Binding a helical face of the heme-degrading monooxygenase HmoA

The binder covered a largely helical surface of HmoA from Streptomycetaceae, where exposed tryptophan, threonine and proline side chains lay among charged residues and beside a loop. The binder was a 92-residue miniprotein. All structures here were computed, and every stated effect on binding came from calculation rather than experiment.

Target sequence: MVLEIAAMEIRAGAEDEFTAAYAEVRRSVLTHPGVHEIRLVRGVESTSRFMLLVEWEDVSTHEKFRQSEQFQTWRWTLAPYLAAPSQGEHYRDV

Starting binder sequence: QEYDPDRLGPREARRVLRQMARNYPQHVGALFNDDIDWAEMPDEEFTEADGERFLREIRKFREAARQSPARRRAFRAFLRDLRETVEEVRRQ

Predicted starting complex, target first:
């Protein structure tokens, strides 16, 4: 089990559209084998900054997801609202 | 009044792709879905074949947009930024 954490900077004024788009695509991500949980949280101090949290079975499961149609749909659907490209890193409990 | 990307020829598409990679690297990254860092690609390394690929990937996105409202809204947002970039390139 690994936790992916990705900071997502959203274009000013696009935050509500981004949240709605995320709500629509999150369902298909949850159906991918080895996705255990997905959360999106919004900054209180920086209201255009979001953090995506995804629990994966392992890193290789996330890599397989990146080759899938669900990932392509994810990228197309969310990219217009981003102010910059987003990258995630993987973490384990201590 | 959605912008029609089929109005771009390959030479103009190359220039627009180059400018999109600077202005909207998130769009280019999503369209091409490869490991190439288009945002850091030197201007002189963009080719006419890259412009042709850009047009092909836009057509794929347009087709996928027919399959859901969320994809359609995303494509419309992409087209708005694309139109802005085409206008910018044409002023240069």
């Amino acid at each position: 089990m690994v936790l992916e954490i990705a900071a997502m900077e959203i274009r000013a004024g696009a935050e509500d559209e981004f949240t709605a788009a995320y709500a629509e695509v999150r369902r298909s991500v949850l159906t991918h084998p080895g996705v255990h949980e997905i959360r999106l949280v919004r900054g209180v101090e920086s209201t255009s900054r979001f953090m995506l949290l995804v629990e994966w079975e392992d890193v290789s499961t996330h890599e397989k997801f990146r080759q899938s149609e669900q990932f392509q749909t994810w990228r197309w659907t969310l990219a217009p609202y981003l102010a910059a490209p987003s990258q995630g890193e993987h973490y384990r409990d201590v | 009044q959605e912008y029609d990307p089929d109005r771009l020829g390959p030479r103009e598409a190359r220039r627009v792709l180059r400018q999109m990679a600077r202005n909207y690297p998130q769009h280019v990254g999503a369209l091409f879905n490869d490991d190439i860092d288009w945002a850091e690609m030197p201007d002189e390394e963009f080719t006419e074949a890259d412009g042709e690929r850009f047009l092909r990937e836009i057509r794929k996105f347009r087709e996928a947009a027919r399959q859901s409202p969320a994809r359609r809204r995303a494509f419309r947002a992409f087209l708005r930024d694309l139109r802005e970039t085409v206008e910018e390139v044409r002023r240069q």

At the outset, binder helix 2 and the following loop ran along target Gln72, Arg75 and residues 80 to 85. Helix 3 rested on target Trp76, while helix 4 crossed Thr73, Thr77 and Pro80 and formed salt bridges to Glu24 and Arg11. Each round altered the best design so far, the current lead. Edited positions always belong to the binder.

1. Gln26Arg, in helix 2, was predicted to bind far worse than the starting design. The glutamine had hydrogen-bonded to the backbone of target Leu82 and packed against Leu82 and Ala84. Arginine touched Leu82 and Pro85 but gave up the hydrogen bond, and binder Pro25 lost contact with Pro85. A new salt bridge from binder Asp35 to target Arg66 did not compensate, suggesting that the shorter, neutral amide suited this loop better.

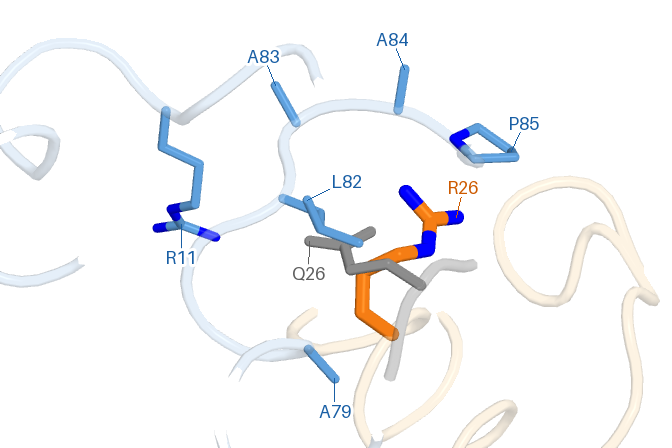
Gln26Arg near target Leu82, Ala84 and Pro85, with the old side chain gray, the new one orange and target residues blue. Throughout, dashed lines are the polar contacts of just the one model drawn; the text counts only contacts that most of the models share.

2. Arg73Leu and Asp81Leu, both in helix 4, together underperformed severely in silico. The original residues had formed salt bridges with target Glu24 and Arg11, respectively, which leucine cannot do. The variant could not be placed reliably on the target, and the separate cost of each edit remained unknown.

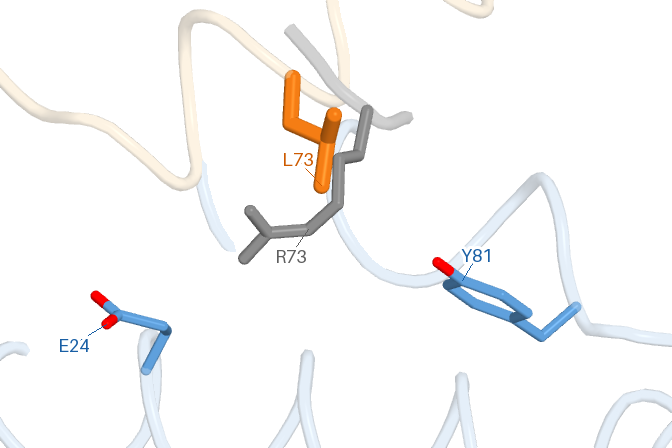
Arg73Leu beside target Glu24 and Tyr81.

3. Ala74Phe, in helix 4, was predicted to be highly damaging. The alanine methyl group had nestled against target Thr77 and Pro80, whereas phenylalanine yielded no dependable binding arrangement. The helix probably lay too close to the target here to accommodate a ring.

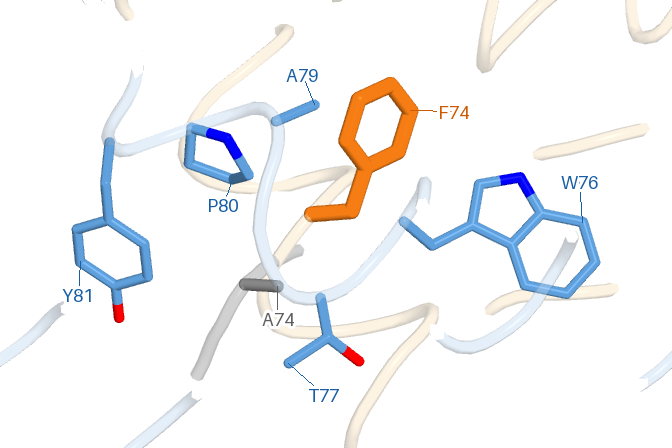
Ala74Phe among target Trp76, Thr77, Pro80 and Tyr81.

4. His27Tyr in helix 2, combined with Asn33Asp in the following loop, was predicted to destabilize the complex. Tyrosine kept the histidine's contact with target Pro80 and added Ala79. Aspartate exchanged the asparagine's hydrogen bonds to target Gln72 and Arg75 for salt bridges to Arg66 and Arg75, while the backbone of binder Ala30 lost its bond to Gln72. Releasing Gln72 may have outweighed the charge pairing, but neither edit was tested alone.

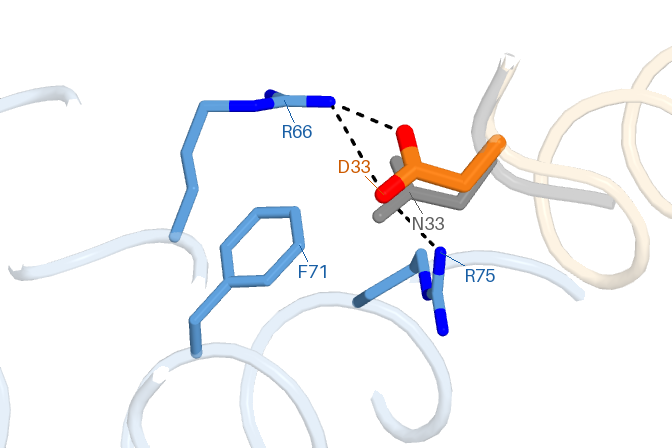
Asn33Asp near target Arg66, Phe71 and Arg75, with the old binder laid onto the new pose.

5. With Glu57Gln in helix 3 and Ala70Val in helix 4, the design outperformed the current lead in silico and replaced it. Position 57 had no lasting target contact in either form. Valine retained the alanine's packing on target Glu24 and also reached Ala21. Nearby, Glu24 lost its salt bridge to binder Arg73 and gained a hydrogen bond from binder Ser68. Fuller packing by valine was a plausible explanation, although the removal of charge at 57 could also have contributed.

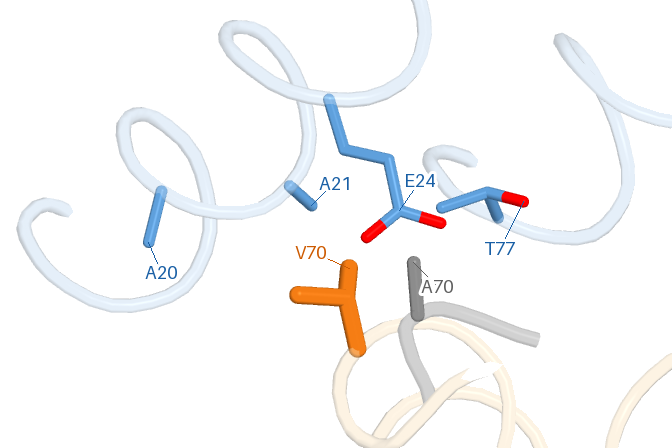
Ala70Val beside target Ala21, Glu24 and Thr77.

6. Ala77Ser, in helix 4, was predicted to bind worse. Alanine had only grazed target Pro80, and serine brushed Pro80 and Arg11 without gaining a hydrogen bond. Such faint contacts explained little, though serine's weaker preference for helices may have mattered.

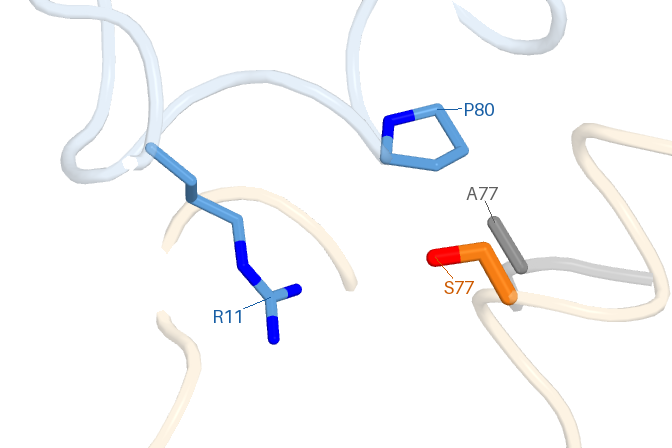
Ala77Ser near target Arg11 and Pro80.

7. Asp81Ser was predicted to destabilize the complex greatly. The aspartate's salt bridge to target Arg11 disappeared, serine found no stable partner, and binder Ala74 slipped off Pro80. New hydrogen bonds from binder His27 and Asn33 did not make up the difference. Together with round 2, this pointed to a need for negative charge opposite Arg11.

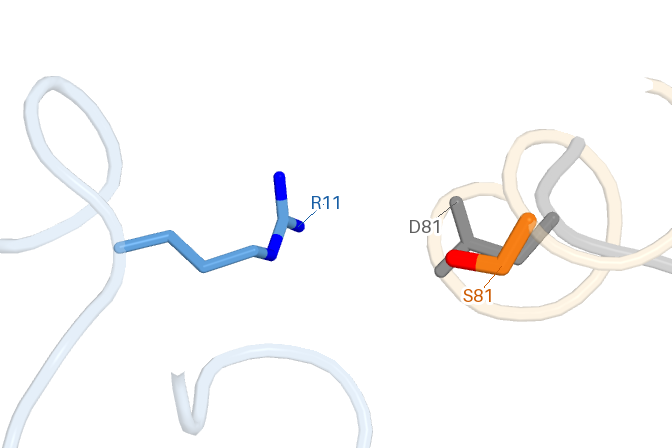
Asp81Ser opposite target Arg11.

8. Ala74Lys underperformed by a wide margin in silico. As with phenylalanine, the model gave no trustworthy placement once the alanine against target Thr77 and Pro80 was replaced. A flexible, charged chain and a rigid, nonpolar ring had now fared alike, implicating size as the shared problem.

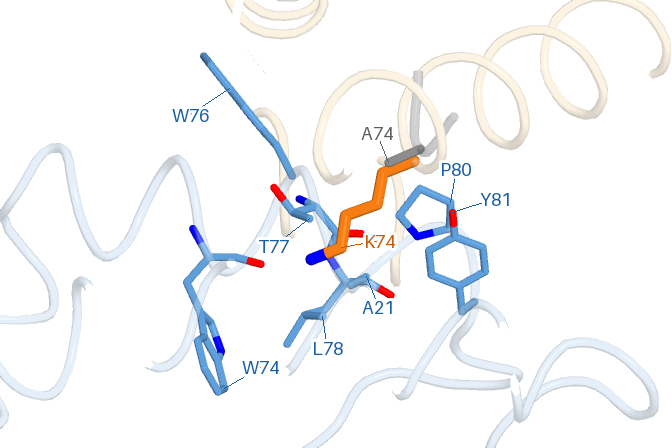
Ala74Lys among target Trp76, Thr77, Pro80 and Tyr81, with the variant laid onto the earlier design's pose.

9. Glu45Ala, in a binder loop, was predicted to be advantageous and was carried forward. Neither side chain made sustained contact with the target. Elsewhere, binder Gln26 gained packing on target Pro85, and binder Asn33 met Phe71 and recovered its hydrogen bond to Arg75, while binder Ala74 lost contact with Pro80. Any effect was presumably indirect, and the contacts did not reveal its cause.

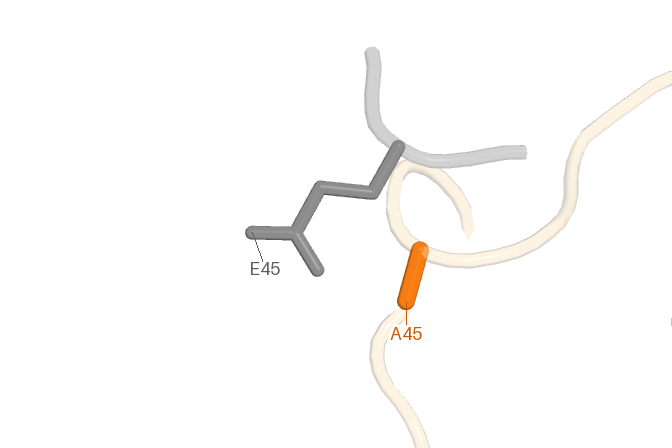
Glu45Ala, with the old binder laid onto the new pose and no target residue close enough to be drawn.

10. Arg71Leu, in helix 4, was predicted to stabilize the complex and entered the current lead. Arginine had packed only against target Thr73, whereas leucine spanned Thr73, Trp76 and Thr77. Binder Ala74 and Ala77 also settled onto Pro80. The branched hydrocarbon apparently matched the indole ring and threonine methyl groups better than a long, charged chain had.

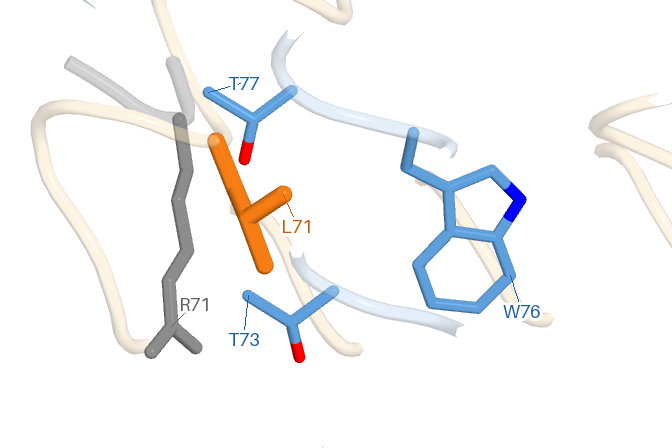
Arg71Leu against target Thr73, Trp76 and Thr77.

11. Asn33Phe was predicted to bind worse. Asparagine had packed on target Phe71 and Gln72 and hydrogen-bonded to Arg75. Phenylalanine kept that packing and added Gln67, but could not supply the hydrogen bond. Binder Asp34 also lost its backbone bond to Arg75, and binder Asp35 its salt bridge to Arg66, so the ring seemed to disturb the loop's polar network.

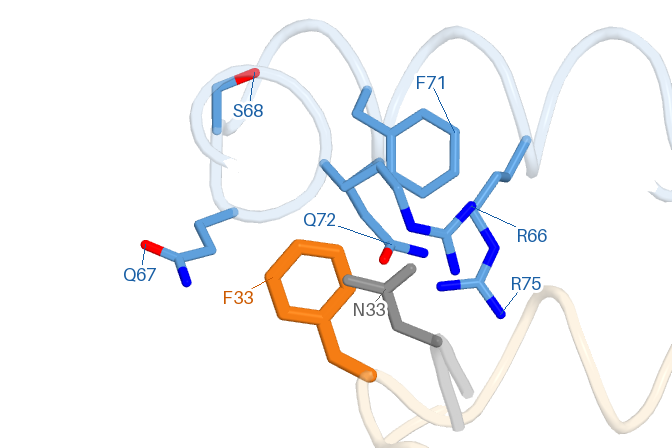
Asn33Phe near target Gln67, Phe71, Gln72 and Arg75.

12. Asn33Trp underperformed in silico. Tryptophan lay across target Arg66, Gln67, Ser68 and Phe71 and hydrogen-bonded to the Arg66 backbone. However, the asparagine's bond to Arg75 was gone, as were the backbone bond from binder Asp34 and the salt bridges from binder Asp35. Broader coverage appeared to be a poor trade for the loop's hold on the arginines.

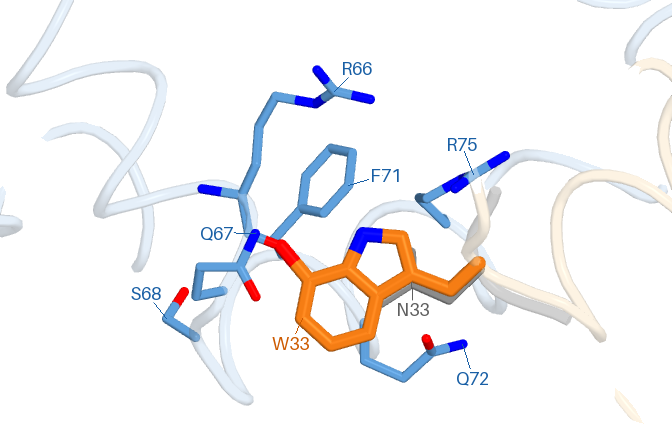
Asn33Trp beside target Arg66, Gln67, Ser68, Phe71 and Arg75.

13. Asp35Ser in the loop and Val70Thr in helix 4 were jointly predicted to be damaging. Aspartate had paired with target Arg66 and Arg75 and touched Gln87, while serine engaged nothing consistently. Threonine preserved valine's packing on target Glu24, hydrogen-bonded to it and reached Thr77. The lost salt bridges seemed the likelier cause, but the edits were not separated.

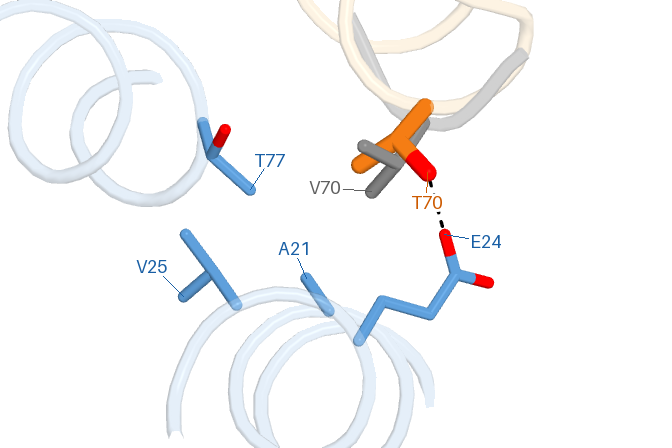
Val70Thr near target Ala21, Glu24 and Thr77.

14. Leu71Asp was predicted to bind much worse. Aspartate hydrogen-bonded to target Thr73 and still touched Trp76, but lacked leucine's reach to Thr77. Farther away, binder Gln26 lost its bond to the Leu82 backbone and binder Asp35 its salt bridge to Arg75. Leucine had now ranked above residues of either charge, consistent with a nonpolar patch where shielding a charge from water was costly.

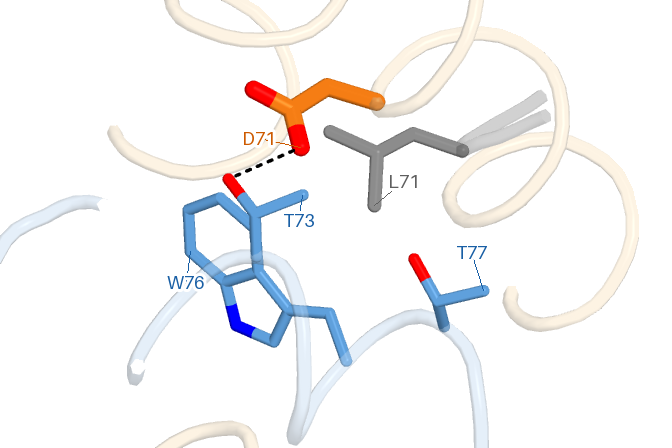
Leu71Asp against target Thr73, Trp76 and Thr77.

15. Asp34Asn, in the loop, was predicted to be tolerated, with no clear gain, and was not retained. Both residues hydrogen-bonded to target Arg75 through their own backbone, which probably explained why the side-chain charge mattered so little.

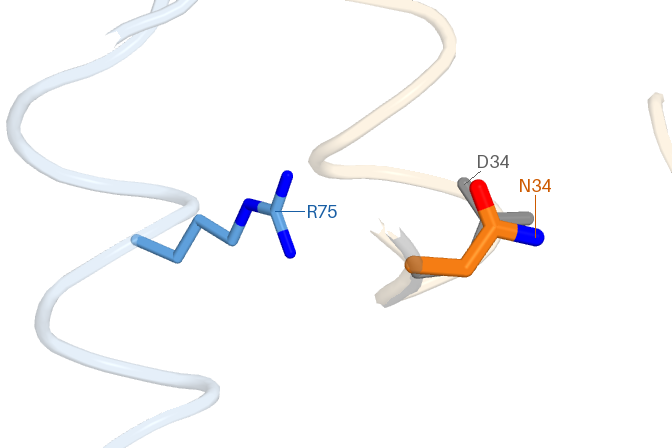
Asp34Asn beside target Arg75.

16. Phe78Trp, in helix 4, performed about as well as the current lead in silico and was not adopted. Phenylalanine had scarcely reached target Pro80, while the larger indole packed against it. Binder Val70 gained contact with target Thr77, but binder Lys60 left Trp76, so gains and losses may have cancelled.

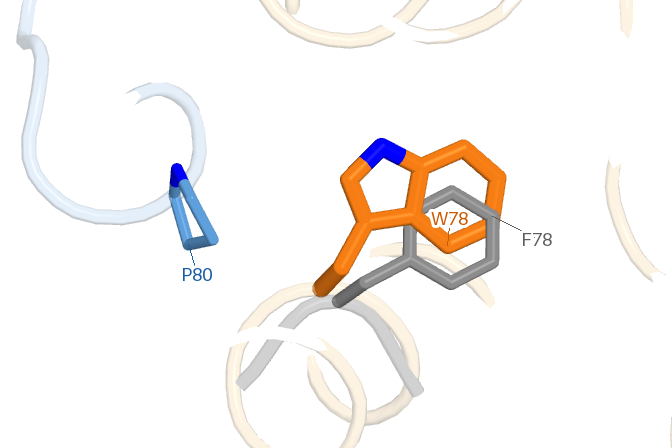
Phe78Trp beside target Pro80.

The best design was the one from round 10, carrying Glu45Ala, Glu57Gln, Ala70Val and Arg71Leu. It was predicted to bind far better than the starting design, with a confidently modelled interface.

Final binder sequence: QEYDPDRLGPREARRVLRQMARNYPQHVGALFNDDIDWAEMPDEAFTEADGERFLRQIRKFREAARQSPVLRRAFRAFLRDLRETVEEVRRQ

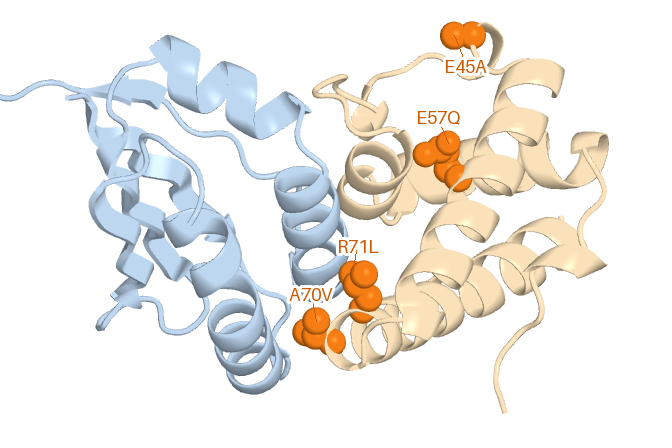
The final complex, with the target pale blue, the binder pale orange and the side chains that differ from the start as orange spheres.

Overall, the predictions favored a close-fitting nonpolar center with specific polar contacts around it. In the center, they favored leucine at binder position 71 against target Thr73, Trp76 and Thr77, and small alanines at 74 and 77 facing Pro80. Binder Lys60, Phe61 and Ala64 also covered Trp76, though they were never varied. Valine at 70, beside target Glu24, was supported only as part of a paired edit, and the benefit of alanine at 45 remained unexplained.

Around that center, the predictions favored binder Gln26 for the target Leu82 backbone, Asp81 for target Arg11, and Asn33 for target Arg75, probably aided by Asp35 pairing with Arg66 and Arg75. Positions 34 and 78 each accepted a similar residue. The changes to avoid, by these predictions, were bulk at 74, charge at 71, serine at 77, arginine at 26, aromatic rings at 33 and removal of the carboxylate at 81.